A nanobody against a bacterial acyl carrier domain

The surface covered by this nanobody was a largely helical patch on a bacterial phosphopantetheine binding ACP domain-containing protein. It offered a phenylalanine, a methionine and several isoleucines and valines, bordered by polar and charged residues. All structures described here, and every gain, loss or tie, were estimated by computation and not measured.

Target sequence: MTQTTYTAANISRIIKNYIIQEFMYDRVATDLTIDTLLIEEGIIDSMGIFRLITFLEEQFGFTIKPEEVVLESFETITAITGLVKTHLT

Starting nanobody (VHH): EVQLVESGGGLVQPGGSLRLSCAASGRTVSDLTVGWFRQAPGQEREFVALINGISGITDYSDSAKGRFTISRDNAKNTVYLQMNSLKPEDTGVYFCAATDARNIKEFYWGQGTQVTVSS

The two are predicted to dock like this:
Amino acid sequence: MTQTTYTAANISRIIKNYIIQEFMYDRVATDLTIDTLLIEEGIIDSMGIFRLITFLEEQFGFTIKPEEVVLESFETITAITGLVKTHLT
Amino acid sequence: EVQLVESGGGLVQPGGSLRLSCAASGRTVSDLTVGWFRQAPGQEREFVALINGISGITDYSDSAKGRFTISRDNAKNTVYLQMNSLKPEDTGVYFCAATDARNIKEFYWGQGTQVTVSS
């Protein structure tokens, strides 16, 4: 059933699915978790980070502030979920 | 200090063309991934185009493909967005943004330049 309210679990699942689909199409055996270090492990590169930002803004209906675009905000799915939640309250 | 300064915005009729410039200082565009983004009033920011300064690989949104071209001039340390066949729905503030093309560390955002497509 489609919901207009996001839970942390729903947000994380949406983000995880996007990352798998867009950045991991050639890593069939990779075990992505919510605490995987996305940038350090090379899953998301410089082109990917900007695409991810746009996806989050469109999917969840907010605009990320320039000061929020820091490495720590995007290092894990957990961190990205936290950023999204601050905008959905 | 790294700065990105957009220019080239303006008022243009539908079907017209504009070239936006993103002039970088403090870093060379050949070490950056640079992107163009736009935001219309009351709408979310939208990805337009990206270029990786090391590899030269580009990427475009569906709305930009076939009409817009991202390019760079390393001698002028500038990234361009050539916009052709402009439509009213292209109206918005266009921002350039950049990060390290390799070993992401910092992000840079321009102030934006207004593009208005209206008859």

Numbering runs sequentially along each chain and follows no antibody scheme. Each mutant was made from, and compared with, the best design so far, called the reference.

The first substitution, N52→A, shortened a CDR2 asparagine that rested against target M47. By prediction, the mutant should bind far less avidly than the reference. It could not be placed on the target with confidence, so any role for the lost amide remained conjecture, and N52 was kept.

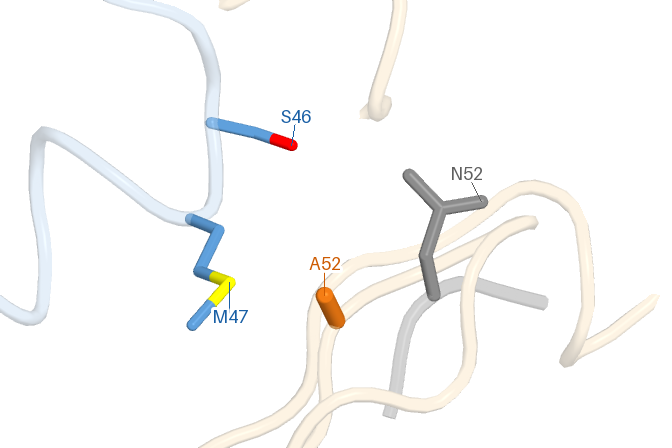
N52→A near target S46 and M47, with the old side chain in gray, the new one in orange and target residues in blue. These views use one predicted model apiece and draw its polar contacts as dashes; some don't hold up in repeat predictions, and the text doesn't count them.

F107→M replaced a CDR3 ring that lay against target I49, V69 and V70. It would seem that this left predicted affinity much lower. Methionine kept V69 but traded I49 and V70 for target F50 and I53, while binder W109 lost its own contact with V69. A flexible chain probably covered this hydrophobic patch less well than a broad ring, and F107 stayed.

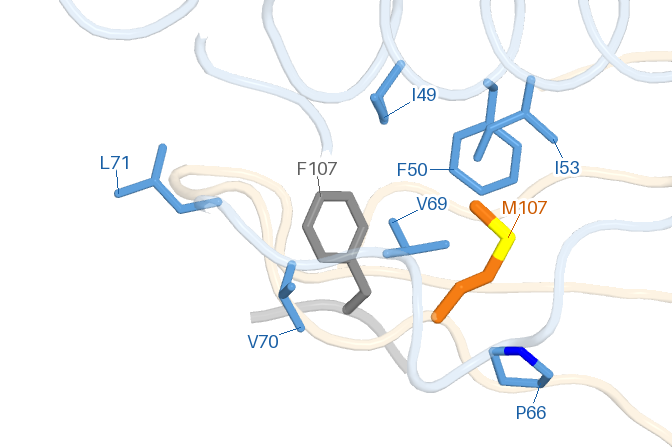
F107→M among target I49, F50, I53, V69 and V70.

A97→M enlarged a CDR3 alanine that touched target F50. The calculation marked this as probably a better binder. Methionine held F50 and reached target I53. Binder F37, F47 and I57 gained contacts with target I53, F50 and M47 respectively, although binder T99 lost F50. The longer nonpolar chain likely filled spare room against the helix, and this mutant became the reference.

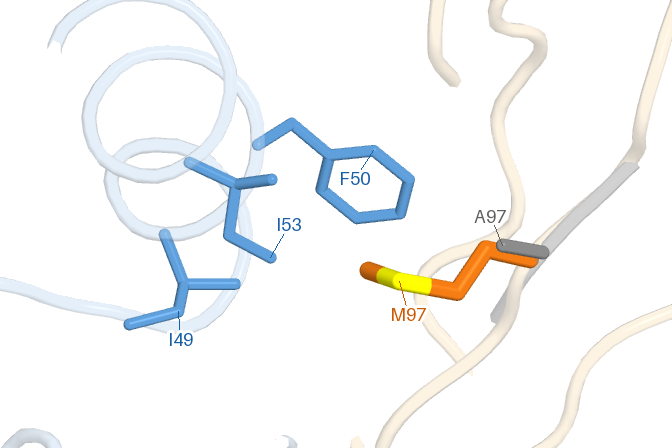
A97→M beside target I49, F50 and I53.

L50→F put a ring in place of the CDR2 leucine that touched target M47 and F50. Once it was made, the modelled interaction was severely undermined. The ring kept both partners and added target R51, but binder M97 lost target I53. Its bulk may have disturbed the neighbouring packing, and leucine was retained.

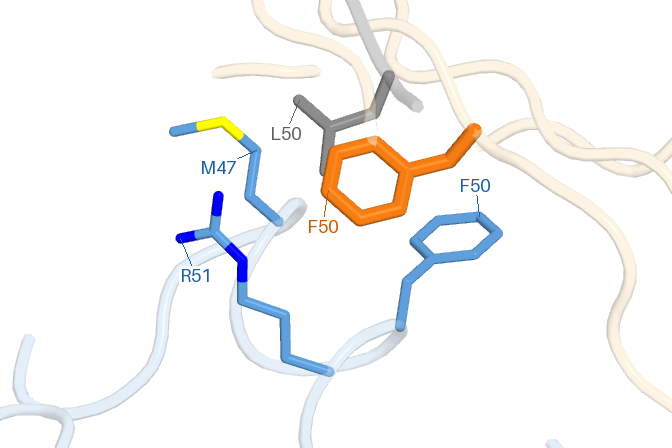
Binder L50→F beside target M47, F50 and R51.

M97→E introduced a charge where methionine lay against target F50 and I53. This mutant was expected to bind far less avidly than the reference. Glutamate kept only F50, and the contacts that binder F37, F47 and I57 had gained with methionine disappeared, though T99 and F107 now touched target F50. Burying a carboxylate among nonpolar groups was probably costly, and M97 stayed.

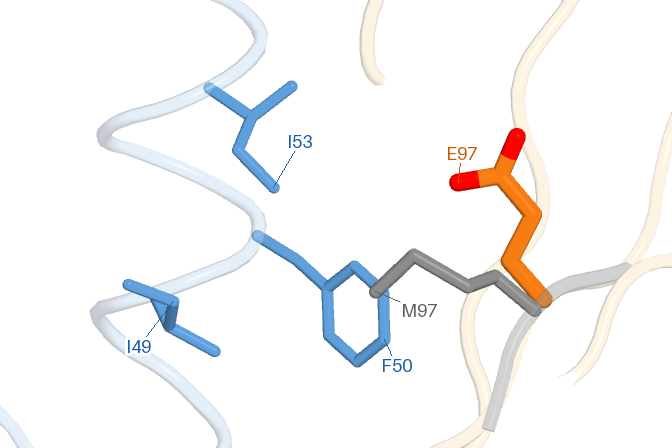
M97→E beside target I49, F50 and I53.

I104→M changed a CDR3 isoleucine in contact with target I39, D45 and S46. Predicted affinity appeared to come out higher. Methionine kept those partners and added target I49, plausibly because a chain with no branch near the backbone fitted further into the site. The gain came despite binder E46 approaching the like charge of target E58. The new reference carried A97→M + I104→M.

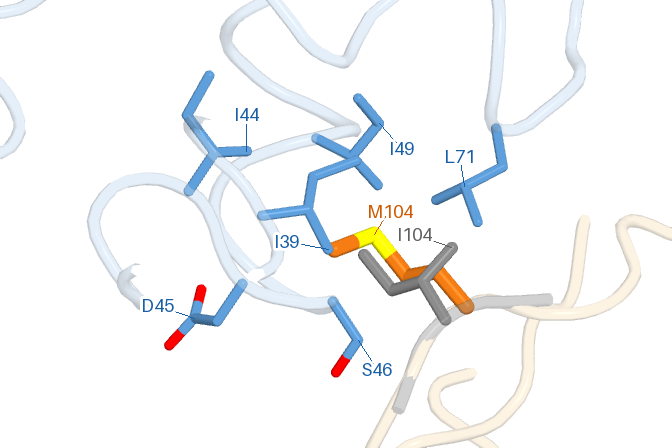
I104→M among target I39, D45, S46 and I49.

D59→S removed the CDR2 carboxylate that formed a salt bridge with target R51. The computed verdict was a probably much worse binder. No reliable bound arrangement emerged. Loss of the charge pair was a reasonable explanation, since a short, neutral serine cannot replace it, and D59 remained.

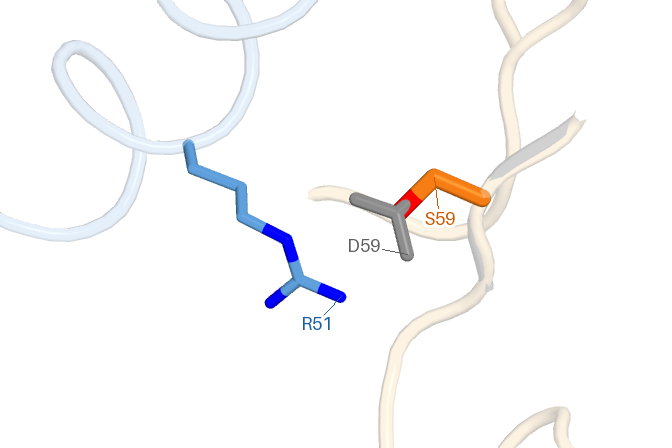
D59→S near target R51, with the mutant laid onto the reference pose.

N52→F placed an aromatic ring where asparagine met target M47. With this substitution, the predicted interaction was greatly weakened, and the reference stood. The model gave no trustworthy complex to inspect. Since both a small and a large nonpolar residue had fared badly, the position may have depended on asparagine's polarity or particular shape.

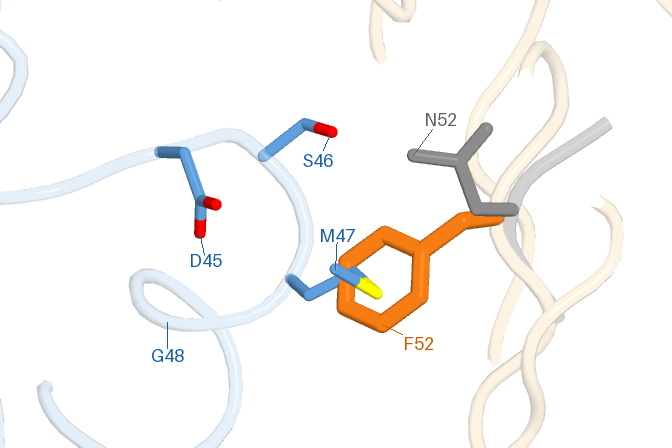
N52→F laid onto the reference pose, near target D45, S46, M47 and G48.

T99→N exchanged one small polar residue for another in CDR3, where threonine touched target S46. In the model, this mutant should bind about as the reference did. Asparagine kept that contact and added a hydrogen bond to the S46 backbone. Binder M104 gained target I44, while M97 lost target I53. The gains and the loss may have cancelled, and the substitution was not carried forward.

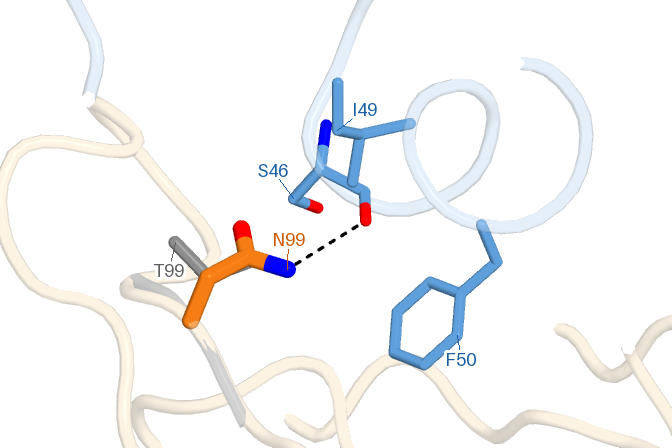
T99→N beside target S46, I49 and F50.

T99→M put a longer, nonpolar chain at the same contact with target S46. It would seem that this left computed affinity far lower. Methionine added target I49 and F50, and binder M97 reached target V69, but binder T33, F37 and E44 lost their packing against target M47, I53 and E57 respectively. Given that asparagine was tolerated, the extra length probably shifted the surrounding interface. T99 was kept.

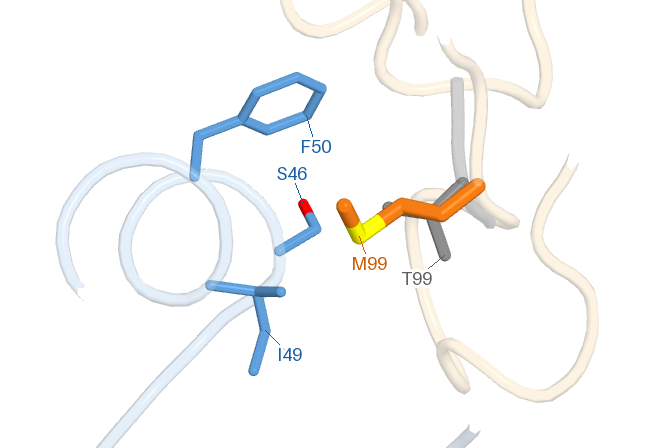
T99→M beside target S46, I49 and F50.

L50→A trimmed the leucine lying against target M47 and F50. The prediction was that this was probably a neutral change. Alanine still touched both, although binder E44 lost target E57 and binder I57 lost target M47. Leucine's full bulk was apparently dispensable, but with no gain the reference was unchanged.

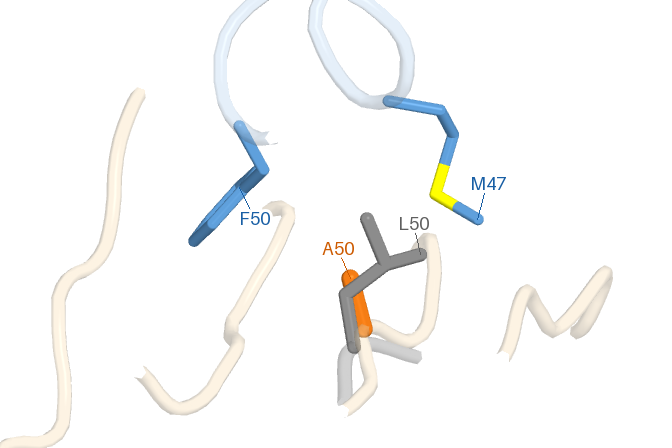
Binder L50→A beside target M47 and F50.

M104→D placed a short acid where methionine contacted target I39, D45, S46 and I49. Once it was made, the predicted interaction was badly undermined, and the binding geometry became uncertain. A carboxylate would presumably suit neither the target isoleucines nor the negative charge of D45. M104 stayed.

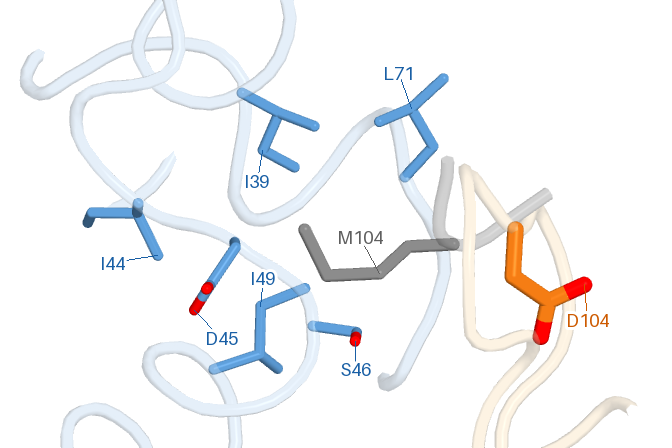
M104→D among target I39, D45, S46 and I49.

G35→M added a side chain to a CDR1 glycine that only grazed target F50. The mutant was predicted to bind far less avidly than the reference and was dropped. No dependable complex was obtained. There may simply have been no room for methionine so close to the target's ring.

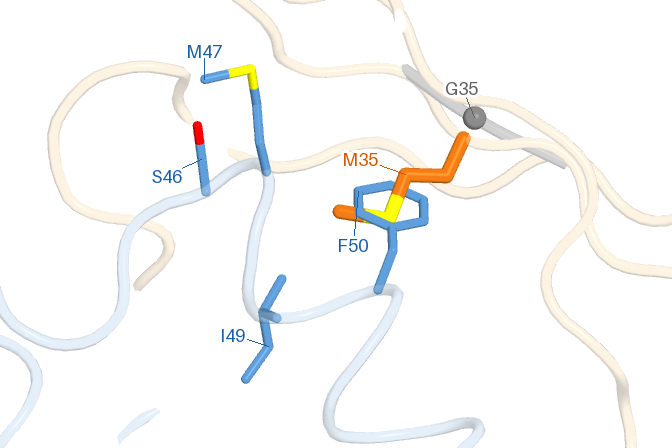
G35→M laid onto the reference pose, near target S46, M47, I49 and F50.

L50→I moved the branch point of the side chain that touched target M47 and F50. Modelled affinity appeared to end up much lower, so leucine remained. Isoleucine kept both partners and binder T99 gained target F50, but binder T33, F37 and E44 lost contact with target F50, I53 and E57 respectively. With alanine tolerated and phenylalanine not, the likely problem was bulk in unsuitable places, here beside the backbone.

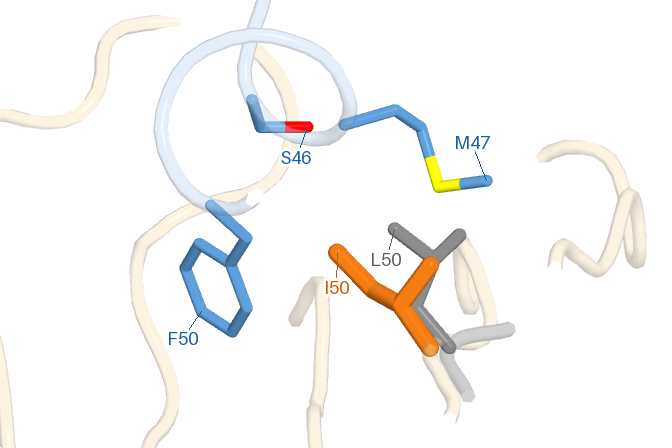
Binder L50→I beside target S46, M47 and F50.

A101→V enlarged a CDR3 alanine whose backbone formed a hydrogen bond with target S46. The calculation marked it as probably a worse binder. The hydrogen bond was gone and valine only brushed S46, while binder E44 and E46 drew away from target E57 and E58. A branched side chain can restrict its own backbone, which may explain the broken bond. A101 was retained.

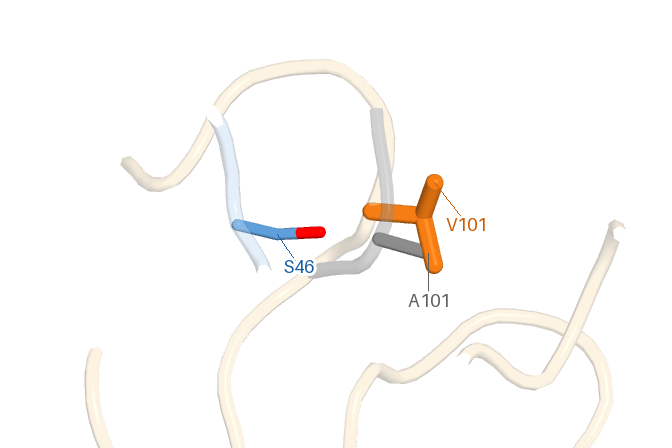
A101→V beside target S46.

D59→E lengthened the acid paired with target R51 by one methylene group. After this substitution, the modelled interaction was weakened. Glutamate lay against target M47 and made no salt bridge. Backbone hydrogen bonds linking binder F47 to target T54 and binder Y60 to target R51 were also lost. The site seemed to need aspartate's reach as well as its charge, and D59 stayed.

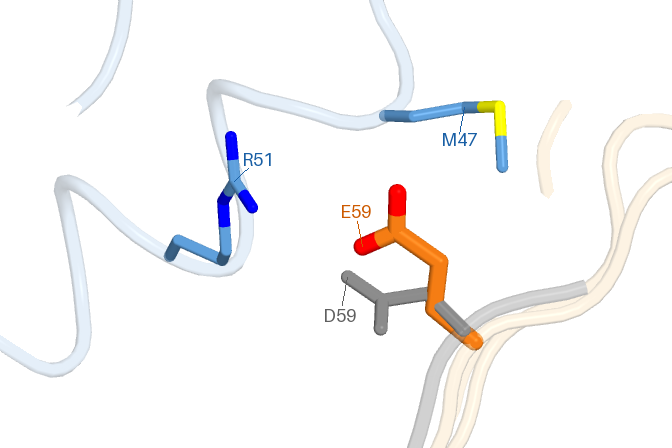
D59→E beside target M47 and R51.

M104→L put leucine in place of the methionine touching target I39, D45, S46 and I49. By prediction, this mutant should bind much as the reference did, and it was not adopted. Leucine kept all those partners, with only binder E44 losing its touch on target E57. Unlike the original isoleucine, both leucine and methionine reached I49, which suggested that this nonpolar contact mattered more than the sulfur.

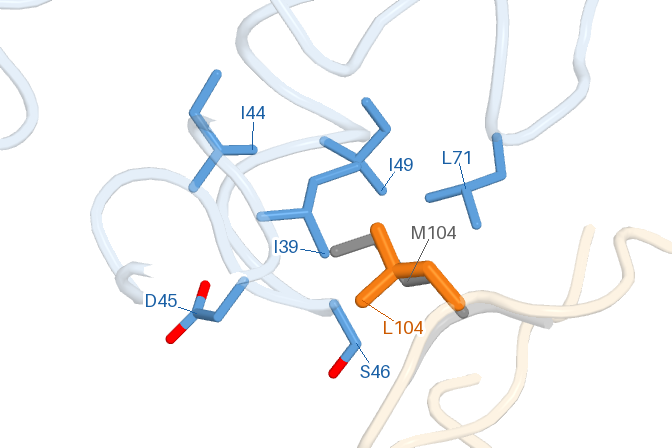
M104→L among target I39, D45, S46 and I49.

The best design overall was A97→M + I104→M, which had a confidently modelled interface and was predicted to bind far better than the starting nanobody.

Final sequence: EVQLVESGGGLVQPGGSLRLSCAASGRTVSDLTVGWFRQAPGQEREFVALINGISGITDYSDSAKGRFTISRDNAKNTVYLQMNSLKPEDTGVYFCMATDARNMKEFYWGQGTQVTVSS

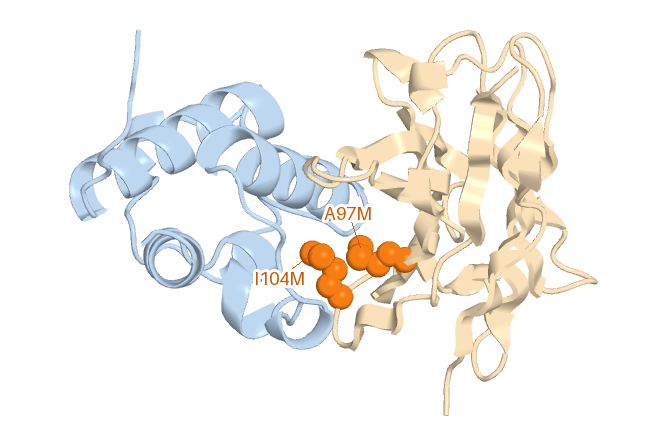
The whole final complex, with the target in pale blue, the binder in pale orange and the side chains from A97→M + I104→M as orange spheres.

For this target, the predictions favored well-fitted nonpolar side chains over its I39, I49, F50, I53 and V69. On the binder, that meant methionine at 97, methionine or leucine at 104, and phenylalanine at 107. Framework F37, F47 and W109 added packing, and T33 and R45 made polar contacts with target S46 and E57, though none of these was varied. Around this core, the predictions favored binder aspartate at 59 facing target R51, asparagine at 52 beside target M47, and alanine at 101 with its backbone bonded to target S46. Binder position 99 accepted threonine or asparagine, and position 50 leucine or alanine.

The binder substitutions to avoid, by the same predictions, were acids at 97 or 104, long side chains at 35 or 99, a ring at 50, and branching next to the backbone at 50 or 101. Added bulk was favored only where it reached more hydrophobic surface while leaving the neighbouring contacts largely intact.